Substitutions in a minibinder against a Pseudomonadota dehydratase

The starting design is a helical minibinder of 64 residues, modelled with its second helix lying across loops of the target, a dehydratase from Pseudomonadota.

Target sequence: MSAAPAEAVVAPTDLQVGHEASFSRTIAECDVYAFAGLTGDFAPQHMDEAAMRASAFGRRIAHGAMMVGFMSRASTMVTAGLSTTNKEETLVSLGYDRVRFLAPVFMGDTITVAYRVTAVDPVKRRTRAEVRITNESGTLVAVAENILQWVRNAAPAS

Starting binder sequence: HKTKAESILEHLKKLKEKLAKAGGKKAELLEAMIENLIDALELEIEAGNAGEDLIRQLISIMNN

Backbone model:
């Protein structure tokens, strides 16, 4: 059997377990309005301050789903040196597992998004990463696991 | 039969019971947040993770 191990175990060689990216952002009212305008999600808990003053929250809260958008930015940051316009491969996000919004985010809160690669599958050309978003107090406001996949564009002509 | 996950869940159950005594609208919000964290922790344990960050957050809520 001469089929040398043709496992082109690669692509993720530049992304390893423990690779990280992070950034912080203060959530502003304009962010909430932009997300609402983009998505059409004008639910009163995000828009109506008078109604929310009477609630257990006391104030309007940012959309939980907006946090996943910031997780997506973190995935771009951790792979920036790999270039998603690579001639041989295209990087795609396959999705997010176990997404949870664990605490409210208020306008004026500064969040920190932390992305850390936890597993690399060189055969599938896939990575998994823990994504956590915390506020200034260190409270977890959102968590997820992100899955990235390198898809080969075309094999060279033999 | 008893696992580390079951021991962790027993601890979380005690924390939830302590918080339920608070009462009021803010206590109800905290209780809902605790239940959500417990659910998230169960998912992490089923996925093979220890859930340490979630446990730390539950403890932090108890102390605040």
């Amino acid at each position: 059997m001469s089929a040398a191990p043709a496992e082109a175990v690669v692509a993720p060689t530049d992304l390893q377990v423990g690779h990280e990216a992070s950034f912080s952002r203060t959530i502003a009212e304009c962010d909430v309005y932009a997300f609402a305008g983009l998505t059409g999600d004008f639910a009163p808990q995000h828009m109506d301050e008078a109604a929310m003053r009477a609630s257990a929250f006391g104030r309007r809260i940012a959309h939980g789903a907006m946090m996943v958008g910031f997780m997506s930015r973190a995935s771009t940051m951790v792979t920036a040196g790999l270039s998603t316009t690579n001639k041989e491969e295209t990087l795609v996000s396959l999705g997010y597992d176990r997404v949870r919004f664990l605490a409210p985010v208020f306008m004026g809160d500064t969040i920190t998004v932390a992305y850390r690669v936890t597993a690399v599958d060189p055969v599938k050309r896939r990575t998994r990463a823990e994504v956590r978003i915390t506020n200034e107090s260190g409270t977890l406001v959102a968590v997820a696991e992100n899955i990235l996949q390198w898809v080969r564009n075309a094999a060279p002509a033999s | 039969h008893k696992t580390k996950a079951e021991s962790i869940l027993e601890h979380l159950k005690k924390l939830k019971e302590k918080l339920a005594k608070a009462g009021g609208k803010k206590a109800e919000l905290l209780e809902a947040m605790i239940e959500n964290l417990i659910d998230a922790l169960e998912l992490e344990i089923e996925a093979g993770n220890a859930g340490e960050d979630l446990i730390r957050q539950l403890i932090s809520i108890m102390n605040n």

Along helix 2, binder K25 hydrogen-bonds to the backbone of target A54, L29 packs on target A56 and F57, and M33 on target A103 and P104. Binder N36 hydrogen-bonds to target R100 and the F101 backbone, while L37 rests on target L102 and A40 on target R100. Binder E44 and A47 lie against target R98, with E44 forming a salt bridge. From helix 3, D53 pairs with target R132 but sits near the like-charged E130, and Q57 meets target T139 and L140. All structures and outcomes here are predictions, with no affinity measurements behind them. Substitutions always refer to the binder.

The first variant, K4→M, scores above the starting design and becomes the running best. The helix 1 lysine has no steady contact, whereas methionine packs on target E130, R132 and V143, plausibly because an uncharged, flexible chain suits valine and the aliphatic stems of charged residues. The pose shifts: binder H1, K2 and H11 gain contacts with target R116, R132 and T139, respectively, and D53 loses both its salt bridge and its unfavorable approach to target E130.

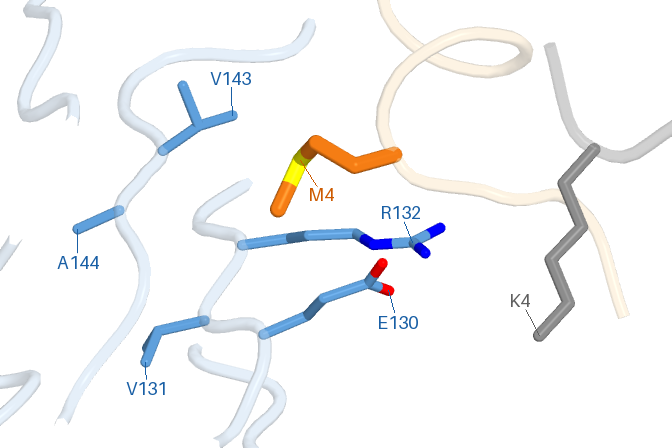
K4→M beside target E130, R132 and V143, with the old binder laid onto the new pose, the old side chain gray, the new one orange and target residues blue. Dashes in these pictures mark polar contacts in a single prediction; the text counts only contacts that most of the models share.

With D39→E and E46→K, predicted affinity is lower than for the running best. Position 39 goes from grazing target R100 to forming a salt bridge with it, and neither residue at 46 makes steady contact. However, the pose shifts and several contacts of binder H1, K2 and M4 disappear, which may outweigh the new ion pair.

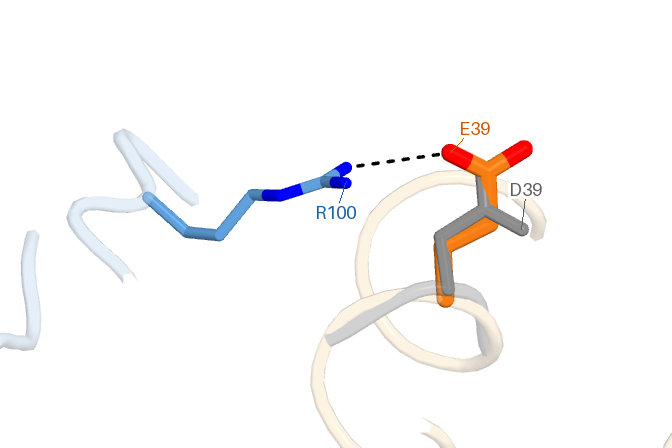
D39→E beside target R100.

H11→K with L43→E also scores below the running best. K11 keeps the histidine's packing on target T139 and L140 and adds L102. E43 trades leucine's packing on target R98 and R100 for a salt bridge to R100, and binder M33 loses target P104. The charge may be a poor substitute for the packing.

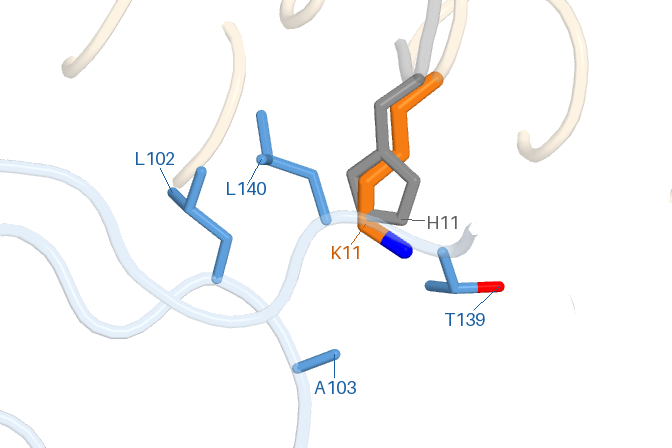
H11→K among target L102, A103, T139 and L140.

Combining H1→M, S7→D and A47→N is expected to hurt severely. In the running best, H1 and S7 hydrogen-bond to target R116 and R132, respectively, and A47 packs on target R98. The variant has no reliable pose, so the fault cannot be traced to one site.

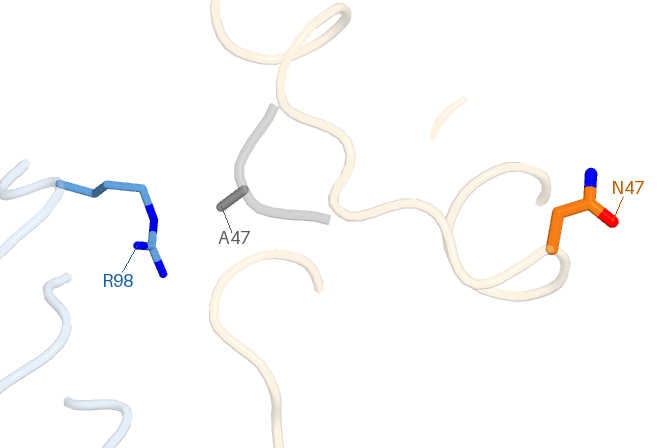
A47→N near target R98, with the variant laid onto the earlier pose.

Predicted affinity is far lower with H11→F, L37→K and N49→D, and no dependable pose emerges. Beforehand, H11 packs on target T139 and L140, L37 covers target L102, and N49 only brushes target R98. A charge beside target L102 is one possible cause.

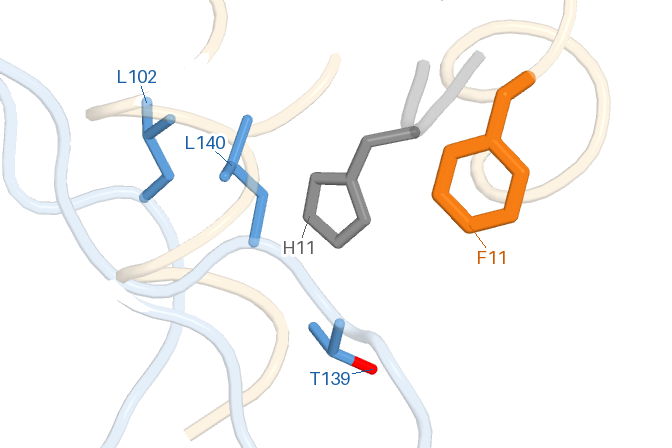
H11→F near target L102, T139 and L140, with the variant laid onto the earlier pose.

The pair A40→I and L43→V scores far below the running best and cannot be placed confidently. A40 normally lies against target R100, and L43 against both R98 and R100. Isoleucine may crowd the arginine, and both replacements are β-branched and less suited to a helix.

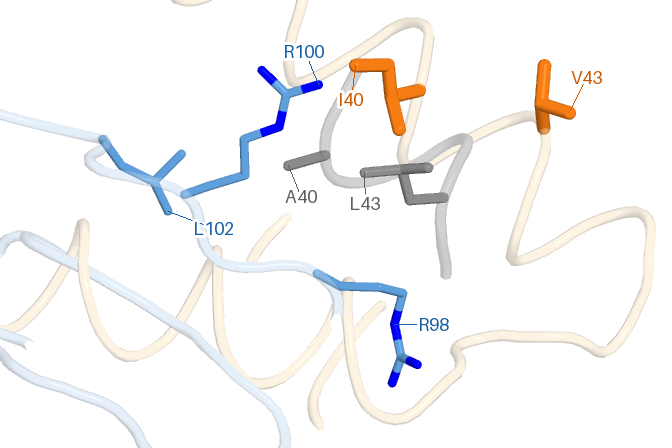
A40→I and L43→V near target R98, R100 and L102, with the variant laid onto the earlier pose.

E28→N with L54→V is expected to help, and both join K4→M in the running best. These positions, in helices 2 and 3, have no steady target contact before or after, so the contacts leave the gain unexplained.

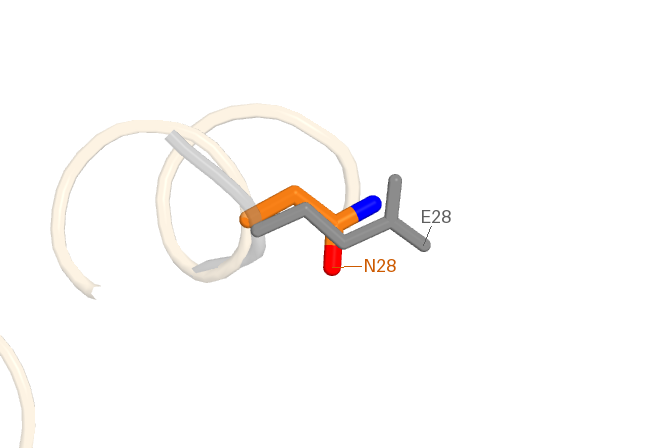
E28→N, with no target residue close enough to draw.

On its own, L37→T makes predicted affinity much lower. Leucine packs on target L102, while the variant with the smaller, polar threonine finds no convincing pose. Lost nonpolar contact may matter in this sequence background.

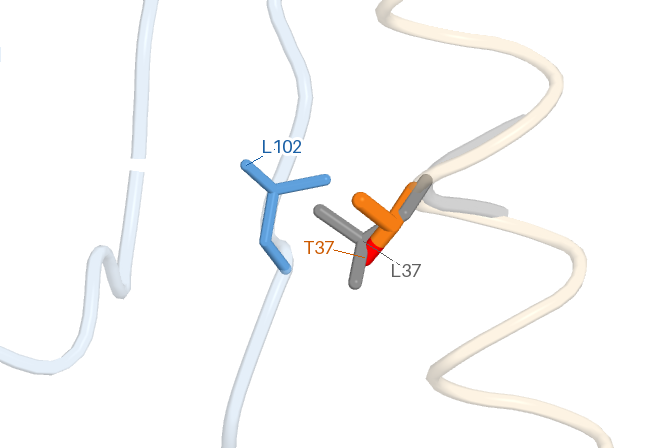
L37→T near target L102.

T3→W with M4→I scores well below the running best. T3 barely reaches target R132 and M4 packs on target E130, R132 and V143, but neither replacement holds a steady contact. The pose shifts, removing the hydrogen bonds from binder K2 and S7 to target R132 and returning D53 to that arginine.

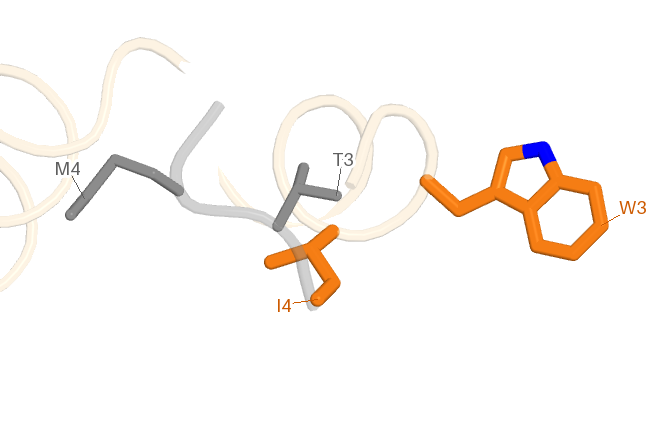
T3→W and M4→I, with the old binder laid onto the new pose and no target residue close enough to draw.

N63→Q leaves predicted affinity about the same and is not carried forward. Neither amide, near the end of helix 3, touches the target steadily.

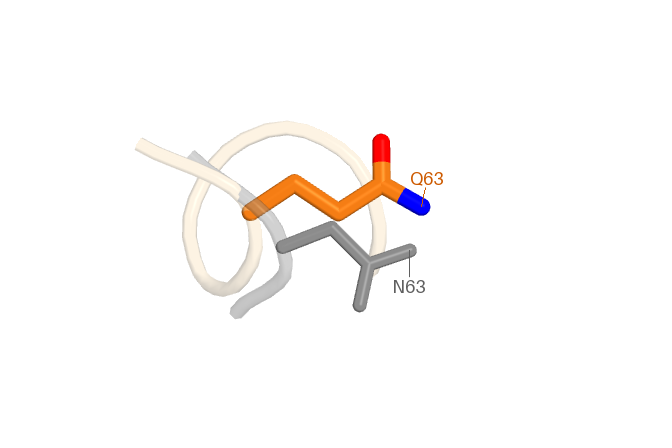
N63→Q, with no target residue close enough to draw.

D39→E alone is expected to hurt greatly. In the current running best, D39 already forms a salt bridge with target R100, and glutamate keeps it. The pose shifts, however, and binder K2 and M4 lose their hold on target R132. Both E39 variants lose contacts near the binder's N-terminus, suggesting that the longer acid reaches R100 at the expense of that end.

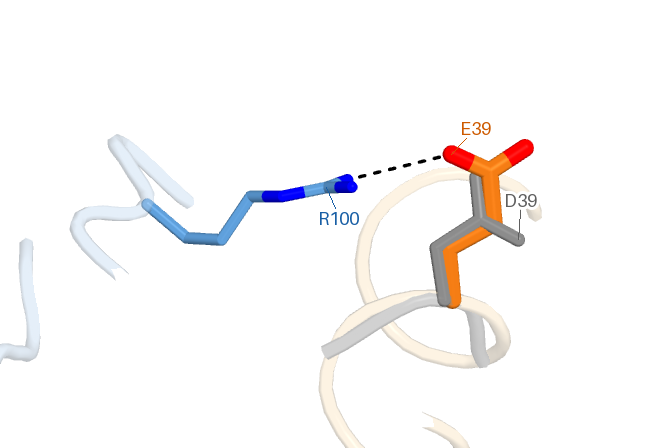
D39→E beside target R100.

Together, K25→N, A40→S and E44→D score far below the running best, leaving no trustworthy pose. The original residues engage target A54 to A56, R100 and R98, respectively. Shorter chains at 25 and 44 may fail to reach their partners, though none of the three is tested alone.

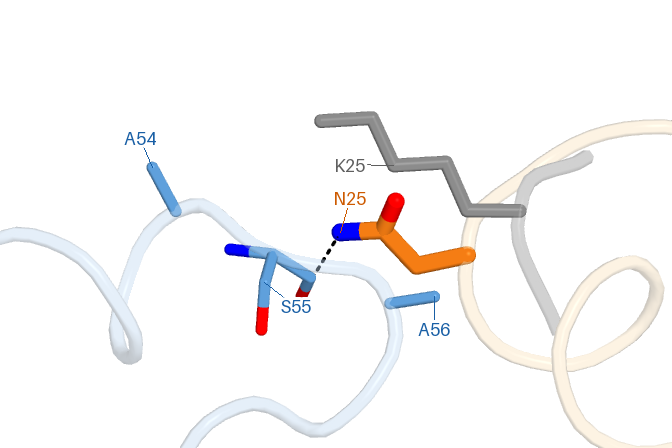
K25→N near target A54, S55 and A56.

For M4→Y with D39→N, predicted affinity is much lower and the pose is unresolved. A rigid ring replaces the methionine lying on target E130, R132 and V143, and a neutral amide replaces the charge paired with target R100. Either could be responsible.

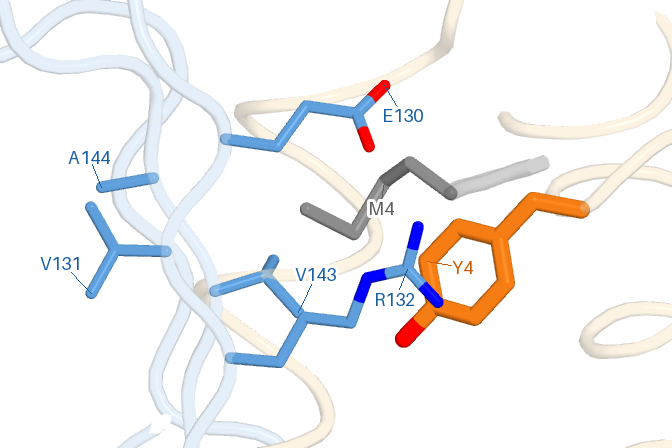
M4→Y near target E130, R132 and V143, with the variant laid onto the earlier pose.

The combination G24→E, A27→K and L37→T scores far above the running best, and all three are carried forward. Positions 24 and 27 make no steady target contact before or after, and T37 only grazes target L102, on which leucine packs. Binder H11 leaves target T139 to pack on L102 and hydrogen-bond to its backbone, I8 gains target V143, and K25 loses its bond to target A54. Since L37→T alone is expected to hurt, the gain depends on one or both accompanying substitutions. They may steady helix 2 by removing a glycine and placing opposite charges a turn apart.

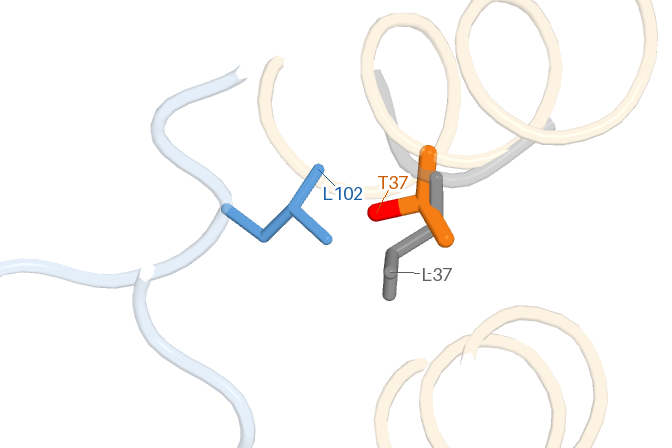
L37→T near target L102.

M4→I, T37→L and L43→F together make predicted affinity far lower. I4 keeps target E130 and V143 but misses R132, L37 regains packing on target L102, and F43 lies on target R100 where leucine lay on R98. Binder H11 loses its bond to target L102 and bonds to the L140 backbone instead, while the I8 contact and D39 salt bridge disappear. This suggests that leucine at 37 competes with H11 for target L102.

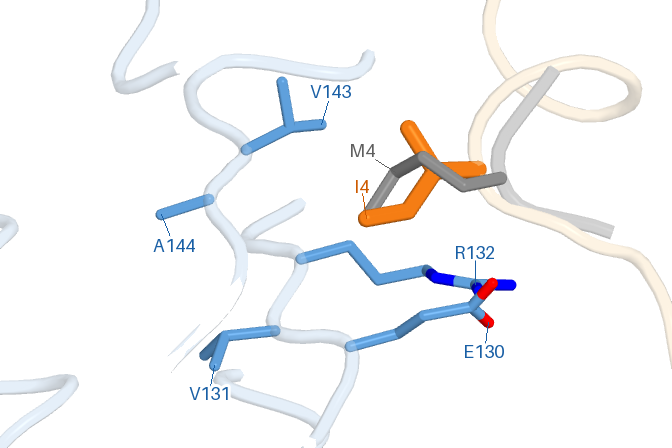
M4→I beside target E130, R132 and V143.

H11→F with L29→R and A47→S is expected to hurt badly. F11 packs on target L102, T139 and L140 but cannot make histidine's hydrogen bond to the L102 backbone. R29 still contacts target A56 and F57, now bringing a charge to a nonpolar patch, and S47 stays on target R98. Binder M4 loses target R132. The cost cannot be divided among the three.

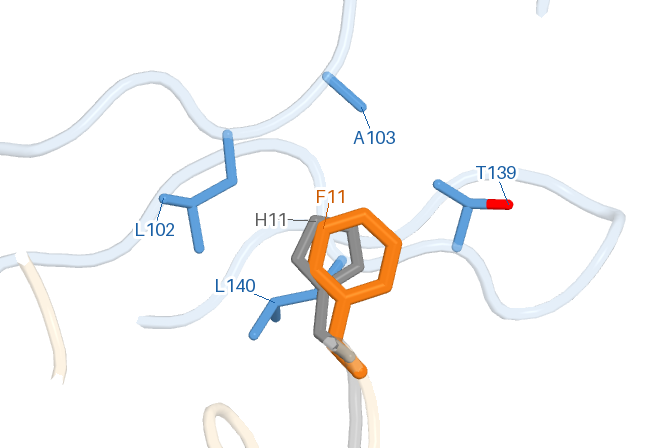
H11→F among target L102, A103, T139 and L140.

The best design overall carries K4→M, G24→E, A27→K, E28→N, L37→T and L54→V. It scores far above the start, and its interface is predicted with confidence.

Final binder sequence: HKTMAESILEHLKKLKEKLAKAGEKKKNLLEAMIENTIDALELEIEAGNAGEDVIRQLISIMNN

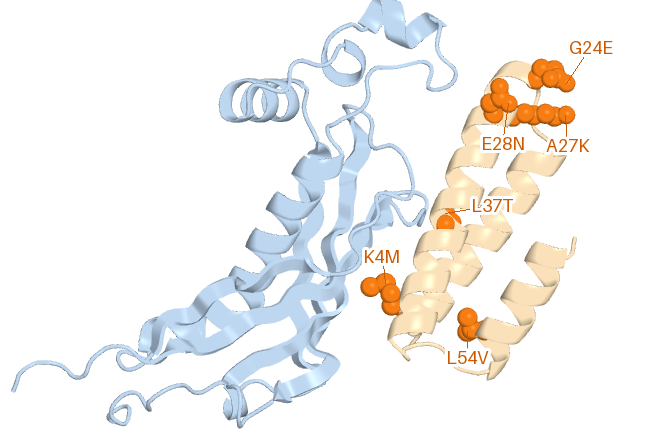
The final complex, with the target pale blue, the binder pale orange and side chains that differ from the start as orange spheres.

The predictions favor a binder that engages this target with both helices 1 and 2. Helix 1 does best with flexible methionine at 4 on target E130, R132 and V143, supported by I8 on V143 and by hydrogen bonds from S7 and the K2 backbone to R132. Histidine at 11 supplies both packing and a backbone hydrogen bond at target L102. Helix 2 offers nonpolar L29 and M33 to target A56, F57, A103 and P104, and the N36 amide to target R100 and F101. Target R98 and R100 are best met by a short acid at 39, a longer one at 44, alanines at 40 and 47, and leucine at 43. Threonine at 37 is favored only alongside E24 and K27. The predictions argue against glutamate at 39 and, less firmly because they come with other substitutions, against branched or aromatic residues at 4, replacing H11, and adding bulk or charge at nonpolar contacts.